# Shaping a nanobody interface against proteic killer suppression protein

The site on this bacterial target, proteic killer suppression protein, posed a mixed chemical problem. Acidic and basic side chains lay near an exposed strand and nonpolar helical surfaces. A binder had to cover the greasy parts without leaving charges or backbone groups stripped of water and unpaired.

Target sequence: MEIRFRHRKLANTVNSADLLERRYGPRIARAIRARLAILAAAANLADVPSTPPVRCHQLRADRDEQYAVDLVHPHRLVFEPDDDPIPRLPDGGIDRTRVTAIVVADILDYH

Starting nanobody (VHH) sequence: QVQLQESGGGLVQAGGSLRLSCAASGNTDSVNMVGWYRQAPGKEREFVAAILLVFVTKYADSVKGRFTISRDNAKNTVYLQMNSLKPEDTAVYYCASDRRKYWGQGTQVTVSS

Predicted starting complex, target first:
Amino acid sequence: MEIRFRHRKLANTVNSADLLERRYGPRIARAIRARLAILAAAANLADVPSTPPVRCHQLRADRDEQYAVDLVHPHRLVFEPDDDPIPRLPDGGIDRTRVTAIVVADILDYH
Amino acid sequence: QVQLQESGGGLVQAGGSLRLSCAASGNTDSVNMVGWYRQAPGKEREFVAAILLVFVTKYADSVKGRFTISRDNAKNTVYLQMNSLKPEDTAVYYCASDRRKYWGQGTQVTVSS
Repeated sequence: MEIRFRHRKLANTVNSADLLERRYGPRIARAIRARLAILAAAANLADVPSTPPVRCHQLRADRDEQYAVDLVHPHRLVFEPDDDPIPRLPDGGIDRTRVTAIVVADILDYH
Repeated sequence: QVQLQESGGGLVQAGGSLRLSCAASGNTDSVNMVGWYRQAPGKEREFVAAILLVFVTKYADSVKGRFTISRDNAKNTVYLQMNSLKPEDTAVYYCASDRRKYWGQGTQVTVSS
């Protein structure tokens, strides 16, 4: 998929092995890079694995219509569809098979 | 919002090298994937290479091992190093950003036999 980062500071951190390892440690840093490679290689959002270890899933509540992939528990990589307009199913839900662009929003410590 | 300017095209003999540059201006808050595309006369525009991060790159099969894409975030510039050039690499080369929403004007690359 086509990927962008919402925030340059996060992109600069992820792009530097030293900064990324200092920020998150070597285990989480490797997971962040591996997940980004998977997201970049996927043709669409539906091709991103929903099974462990990636476990791509839609978020709820205040992050409705955002998605996450697992890193190392409890950390997640959070992103959302970036297609304009956002592809939709007849019921108004996101059509993941037609999402070909995403924006990385955050890396969260879940809990 | 984003403006793109290609440079570094020219005439080169087969087996030679060129380095293309794509300078971006106007975008300070996000980091977008930047791609290189090319169009030969009478052909459709085709994908060449793309970069998001140092470890997130893509190449067309026809250029793998010969072309290298890189990025200098301090200069907001993406580079395409083209080695072992062939006459079939002759085209106008374009850079594009933000889901191909923004395009440069193109730079001509001509590879003579």

Each mutant was built on the working design, meaning the best so far, and compared with it. All structures and outcomes reflect a prediction model's view of the interface, and none was measured in a laboratory. Residues are numbered sequentially along each chain, not by an antibody scheme.

## The loops around the target's N-terminal region

The T28I/V31L mutant showed poorer predicted binding than the starting design. In the binder's CDR1, Thr28 had made a backbone hydrogen bond to target Arg8, while Val31 had paired with the backbone of target Phe5 and rested against Arg8 and Ala11. Of these contacts, only the one with Ala11 survived. The bulkier side chains may have displaced the loop, though their effects could not be separated.

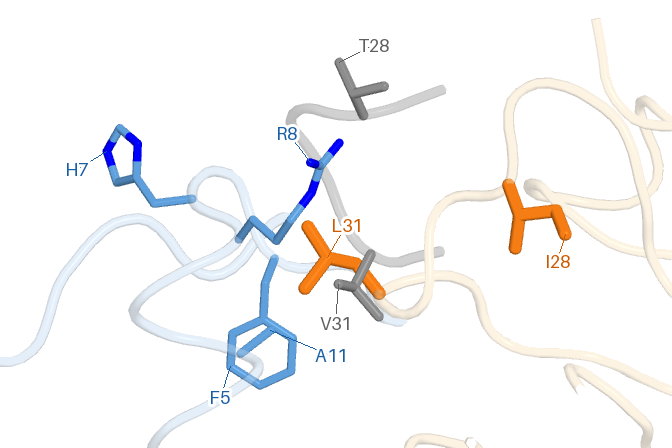
T28I and V31L are shown with old side chains in gray, new ones in orange and target Phe5, His7, Arg8 and Ala11 in blue. Throughout, dashed lines are the polar contacts of just the one model drawn; the text goes by what most predictions agree on, which may be fewer bonds.

Engineered into the starting design, S30G and R99K tightened predicted binding, and both were carried forward. Binder Gly30 kept serine's backbone hydrogen bond to target Arg8 but gave up its contact with Arg6. In CDR3, Lys99 reproduced arginine's interactions with target Glu2, Asp82 and Ala101, including the Asp82 salt bridge. The contacts did not explain the gain or reveal which substitution produced it.

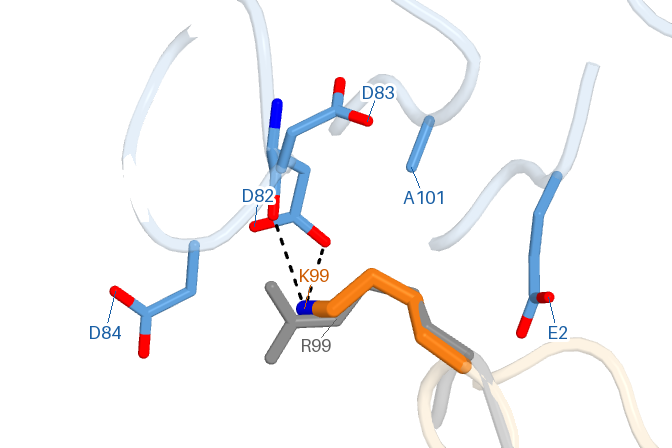
R99K is shown with target Glu2, Asp82, Asp83, Asp84 and Ala101.

Judged against the working design, the G30Y/F55Q mutant's modelled hold was far looser. Phe55, in the binder's CDR2, had covered target Val14, Arg33 and Leu36, whereas glutamine reached only Arg33. Binder Tyr30 lost the backbone hydrogen bond to target Arg8. A polar amide was probably a poor replacement for a ring on this largely nonpolar patch, although the tyrosine may also have contributed.

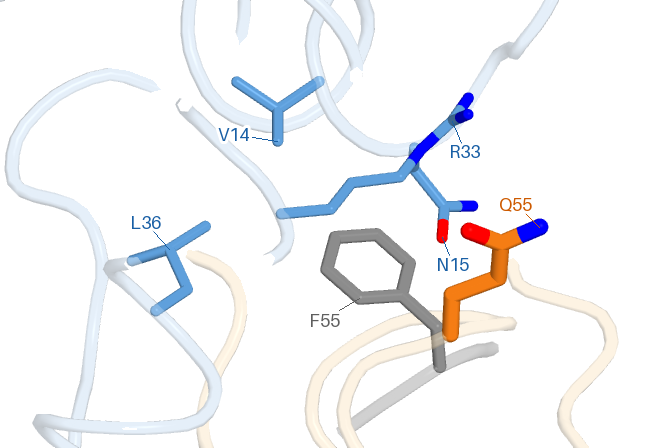
F55Q is shown beside target Val14, Asn15, Arg33 and Leu36.

Predicted engagement of the target waned with L52I. Binder Leu52 had touched target Ile3 and Phe5, and isoleucine kept these while adding Arg4. Isoleucine branches closer to the backbone and may have fitted less comfortably, but the contacts gave no clear reason for the decline.

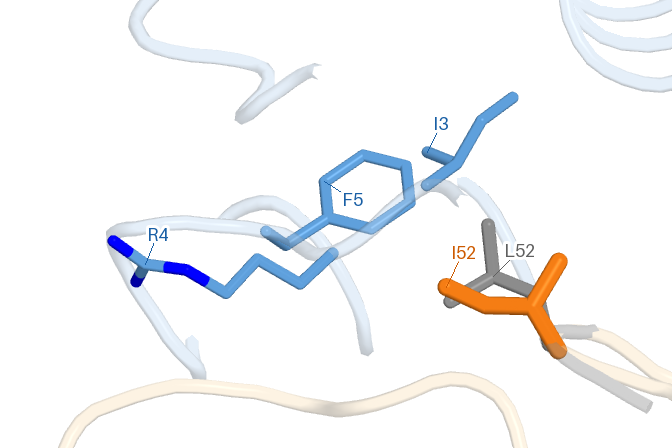
L52I is shown with target Ile3, Arg4 and Phe5.

The computed affinity of the G30E/K99F mutant trailed that of the working design by a wide margin. Binder Phe99 spread onto target Ile3 and Arg4 but lacked lysine's salt bridge and hydrogen bond to Asp82. Binder Glu30 found no lasting partner, and the backbone link from that position to target Arg8 disappeared. Leaving an acidic patch without its countercharge was a plausible cost, entangled here with the changes in CDR1.

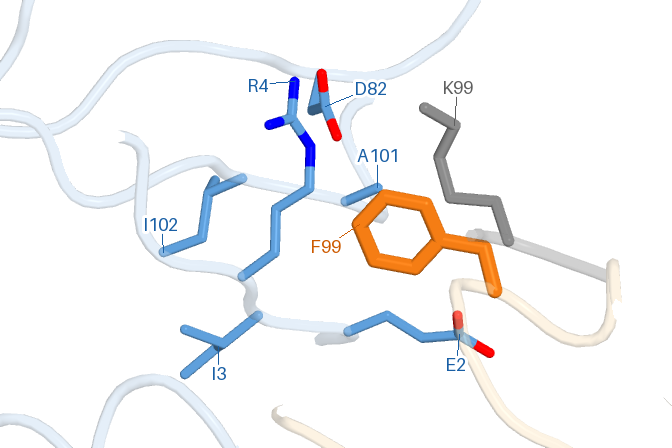
K99F is shown among target Glu2, Ile3, Arg4, Asp82 and Ala101.

## CDR1 beside target Phe5 and Arg8

The N32D mutant showed better predicted binding and became the working design, retaining S30G and R99K. Binder Asn32 had simply leaned on target Arg4. Aspartate also touched Phe5, hydrogen-bonded to its backbone and formed a salt bridge with Arg8. Binder Thr28, Gly30 and Val31 lost backbone hydrogen bonds to the target, while binder Val56 settled onto target Leu36 and Ala37. Adding a negative charge with almost no change in size apparently outweighed the lost bonds.

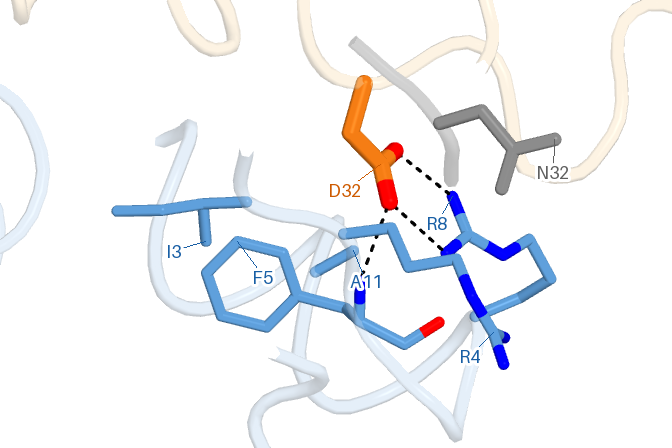
N32D is shown with target Ile3, Arg4, Phe5, Arg8 and Ala11.

Introduced together, D32W and L53I greatly loosened predicted binding. Binder Trp32 touched only target Arg4, giving up the Arg8 salt bridge and the interactions with Phe5. Binder Ile53 still met target Phe5, Val14 and Asn15, as leucine had. Loss of the carboxylate therefore seemed the likelier cause, although the pair did not isolate it.

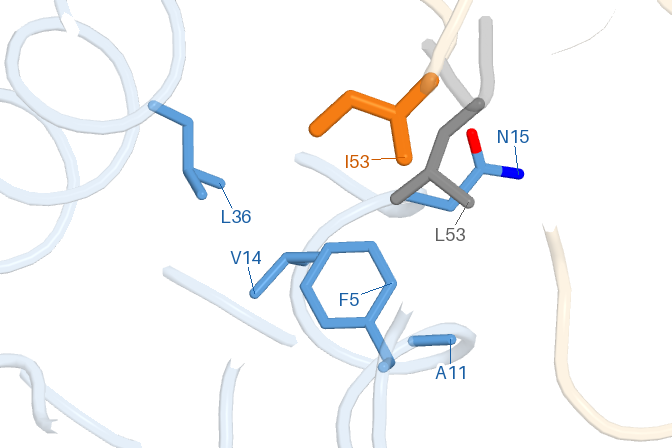
L53I is shown against target Phe5, Ala11, Val14, Asn15 and Leu36.

With D32F alone, the modelled hold was far looser than the working design's. Like tryptophan, phenylalanine kept only the contact with target Arg4. Binder Val31 recovered its backbone pairing with target Phe5, but binder Val56 left target Leu36 and Ala37. An aromatic ring apparently could not stand in for aspartate's polar interactions.

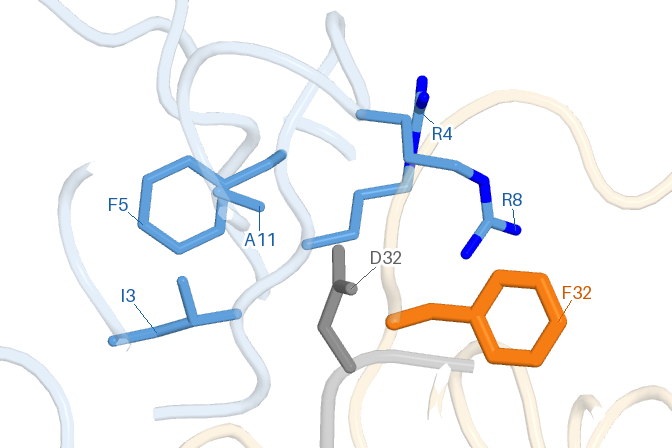
D32F is shown near target Ile3, Arg4, Phe5, Arg8 and Ala11.

## The charged flanks and the surface between them

Predicted engagement by the D98G mutant persisted essentially unchanged, and the substitution was not adopted. Binder Asp98 had made no stable contact with the target, and glycine only grazed target Glu2. Although next to Lys99 in CDR3, this side chain seemed to contribute little.

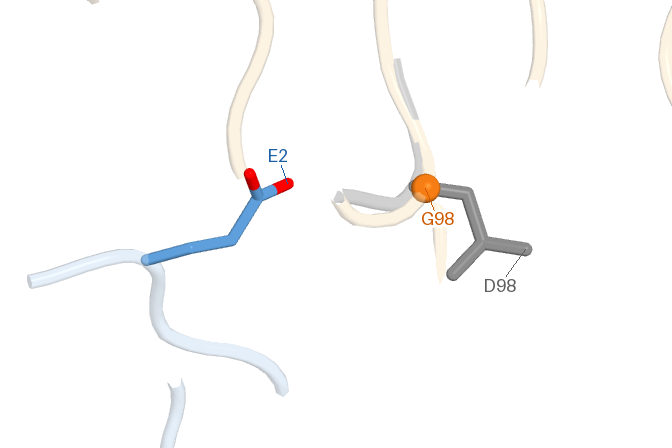
D98G is shown with target Glu2.

The affinity expected from D29F with G30N fell far below that of the working design. Binder Asp29 had rested on target Arg8, but phenylalanine found no steady partner. Binder Asn30 hydrogen-bonded to target Asn12, whereas glycine had only brushed Arg4 and Arg8. Meanwhile, binder Asp32 lost its contacts with target Arg4 and Phe5, suggesting that the new bond came with a costly rearrangement of the loop.

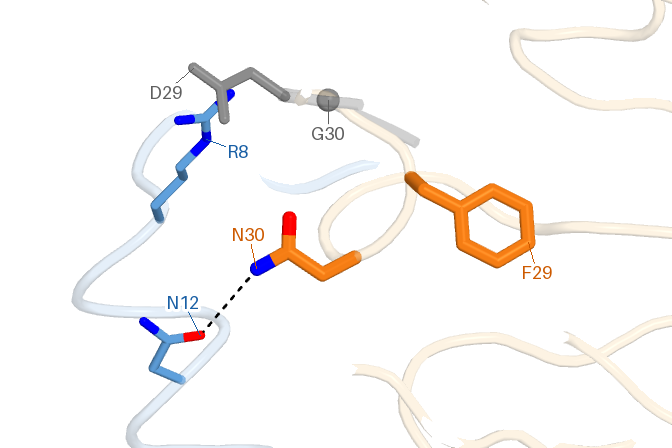
D29F and G30N are shown with target Arg8 and Asn12, with the old binder laid onto the new pose.

The D32L/L53G mutant showed much poorer computed binding. Binder Leu32 lay against target Phe5, Ala11 and Asn15 but could form neither aspartate's salt bridge nor its hydrogen bond. Binder Gly53 merely skimmed target Asn15, abandoning leucine's contacts with Phe5 and Val14. The pair removed a polar anchor and nonpolar bulk at once, and either could have mattered.

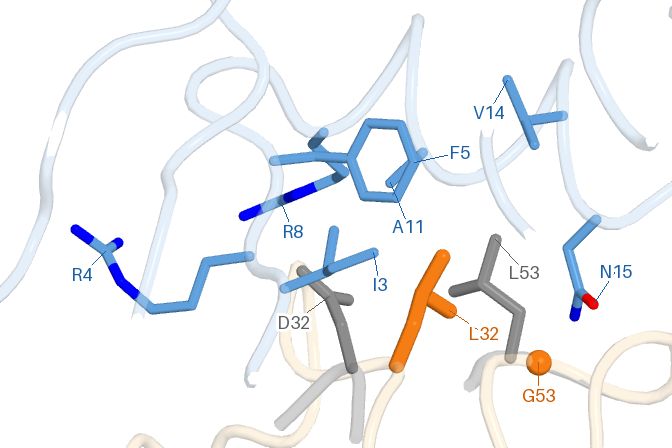
D32L and L53G are shown with target Arg4, Phe5, Arg8, Ala11, Val14 and Asn15.

Engineered into the working design, G30Q roughly preserved predicted binding and was not carried forward. Binder Gly30 had been only marginally in touch with target Arg4 and Arg8, and glutamine made no persistent contact. With binder Asp32 present, this position apparently had room for a flexible polar side chain but gained nothing from it.

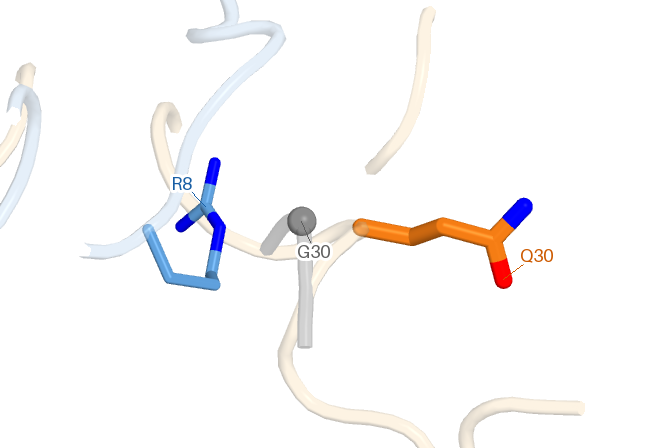
G30Q is shown near target Arg8.

Compared with the working design, the D32G mutant had a far looser predicted hold. Glycine scarcely reached target Ile3 and Arg4, and aspartate's bonds to Phe5 and Arg8 were gone. As with D32F, binder Val31 regained contacts while Val56 lost them. Since both removing the side chain and substituting a ring were costly, crowding alone was unlikely to explain this position's sensitivity.

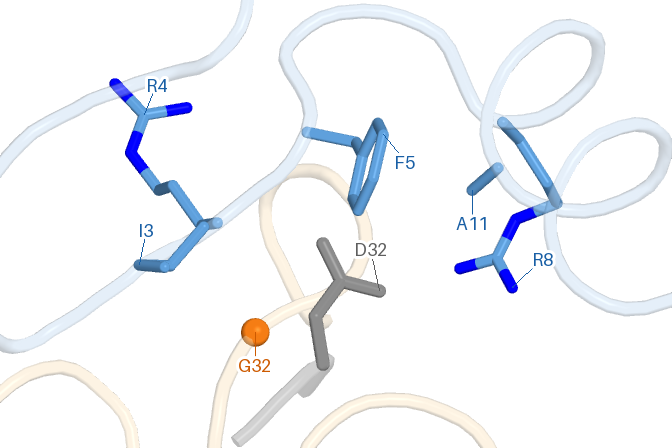
D32G is shown beside target Ile3, Arg4, Phe5, Arg8 and Ala11.

## CDR2, the target's helices and the neighbouring loops

Modelled engagement by the L52F mutant waned. Phenylalanine kept binder Leu52's contacts, by then target Ile3 and Leu36, and added Phe5, while binder Asp29 gained a salt bridge to target Arg8. However, binder Asp32 no longer nestled against target Phe5, nor binder Val56 against target Leu36. The ring may have won its extra contact at its neighbours' expense.

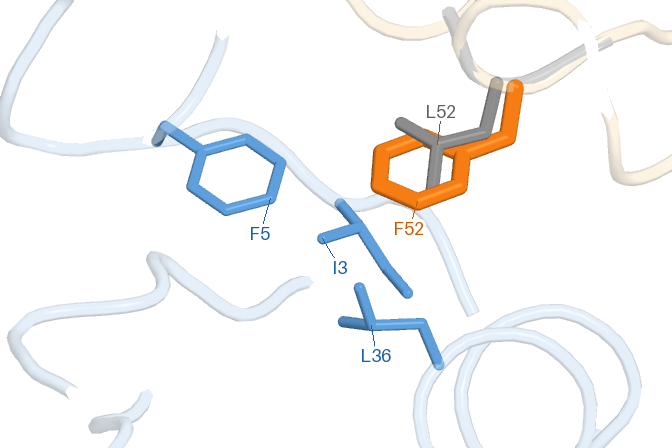
L52F is shown with target Ile3, Phe5 and Leu36.

The predicted affinity conferred by G30S with V54T lagged far behind that of the working design. Binder Val54 had lain against target Asn15 and hydrogen-bonded to it through the backbone, while binder Gly30 had hardly met the target. The mutant could not be placed reliably, so no new contacts were available to explain the cost of such modest changes.

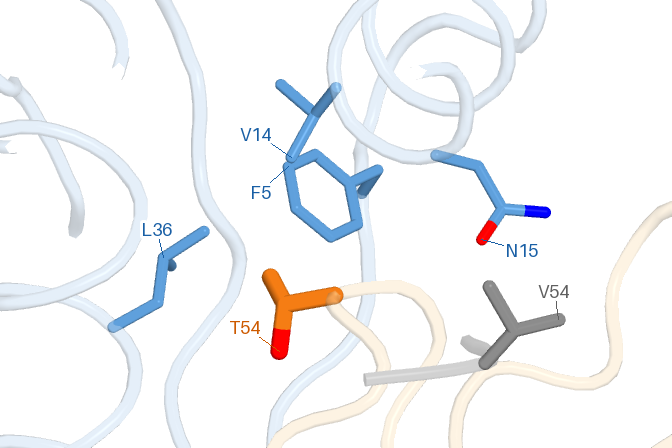
V54T is shown with target Phe5, Val14, Asn15 and Leu36, with the mutant laid onto the earlier design's pose.

The L53W/K99E mutant showed far poorer predicted binding. Its position on the target was also uncertain, so any explanation rested on the old contacts. Tryptophan may have been too large for binder Leu53's place against target Phe5, Val14 and Asn15. Glutamate may have been repelled by target Glu2 and Asp82, which lysine had complemented.

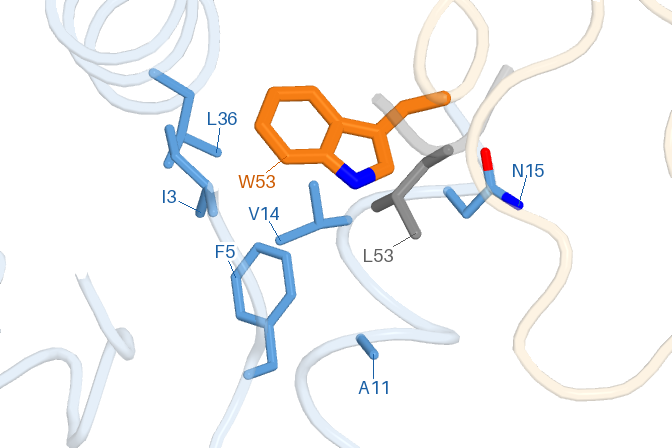
L53W is shown with target Ile3, Phe5, Ala11, Val14, Asn15 and Leu36.

Built into the working design, D32E and L53N sharply loosened computed binding. Binder Glu32 still touched target Arg4 and Phe5 but, despite its charge, made neither the Arg8 salt bridge nor the hydrogen bond to Phe5. Binder Asn53 kept target Asn15 and lost Phe5 and Val14. Glutamate's extra methylene may have misplaced the carboxylate, though the lost nonpolar contacts could equally have mattered.

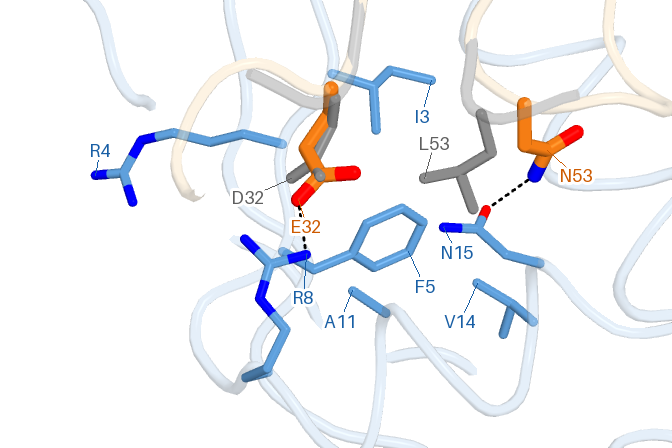
D32E and L53N are shown with target Arg4, Phe5, Arg8, Val14 and Asn15.

Judged against the working design, the D32S mutant's predicted hold was looser. Serine only brushed target Ile3 and Arg4 and replaced none of aspartate's polar bonds. Binder Thr28, Gly30 and Val31 recovered their earlier backbone hydrogen bonds, which may explain why the decline was milder than with glycine or phenylalanine.

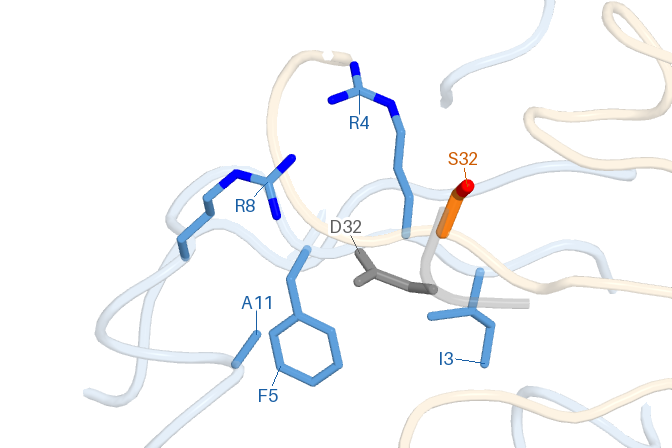
D32S is shown near target Ile3, Arg4, Phe5, Arg8 and Ala11.

Predicted engagement by the L53Y/K99R mutant waned steeply. Binder Tyr53 added target Ala11 to leucine's contacts, but its neighbour Val54 lost its grip on target Asn15. Binder Arg99 kept the salt bridge to target Asp82 while bringing its positive charge close to target Arg4. Crowding in CDR2 and charge repulsion were both plausible causes.

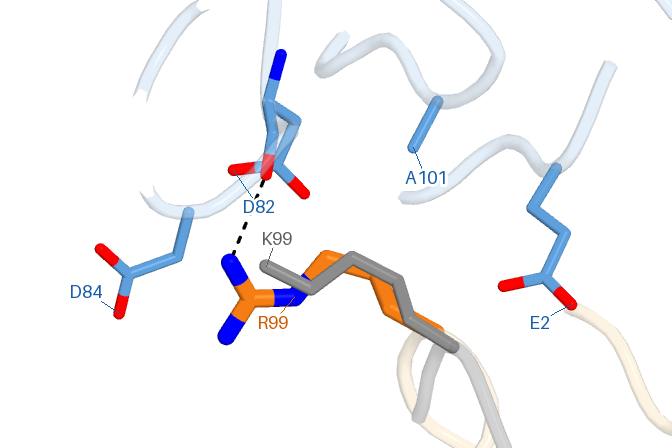
K99R is shown with target Glu2, Asp82, Asp84 and Ala101.

## The interface as a whole

The best design carried S30G, N32D and R99K. It was predicted to bind far better than the starting nanobody, and its interface was modelled with confidence.

Final sequence: QVQLQESGGGLVQAGGSLRLSCAASGNTDGVDMVGWYRQAPGKEREFVAAILLVFVTKYADSVKGRFTISRDNAKNTVYLQMNSLKPEDTAVYYCASDKRKYWGQGTQVTVSS

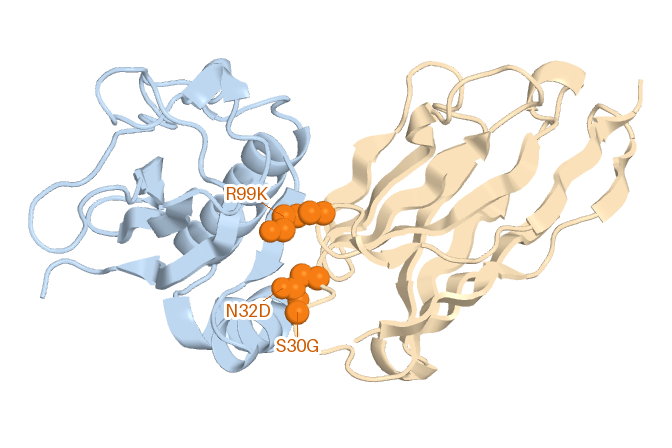
The final complex is shown with the target in pale blue, the binder in pale orange and side chains that differ from the start as orange spheres.

The predictions favored a binder with well-placed charges alongside a nonpolar CDR2. The clearest preference was for aspartate at binder position 32, pairing with target Arg8 and the backbone of Phe5. At binder position 99, they favored a positive side chain against target Asp82, with lysine in the best design, although this position was never changed alone.

In the binder's CDR2, leucine fared better at position 52 than isoleucine or phenylalanine. Leu53, Val54, Phe55 and Val56 covered the target surface formed by Phe5, Val14, Asn15, Arg33, Leu36 and Ala37. Support for keeping medium aliphatic side chains at 53 and 54 and a ring at 55 came only from double mutants, and Val56 was never varied. Binder positions 30 and 98 offered some latitude, tolerating glutamine and glycine respectively.

The predictions argued against replacing binder Asp32, removing or reversing the charge at 99, and making the CDR2 contact residues bulkier, much smaller or more polar. They also cautioned against choosing a side chain merely because it touched more of the target, since such gains often came with losses elsewhere in the interface.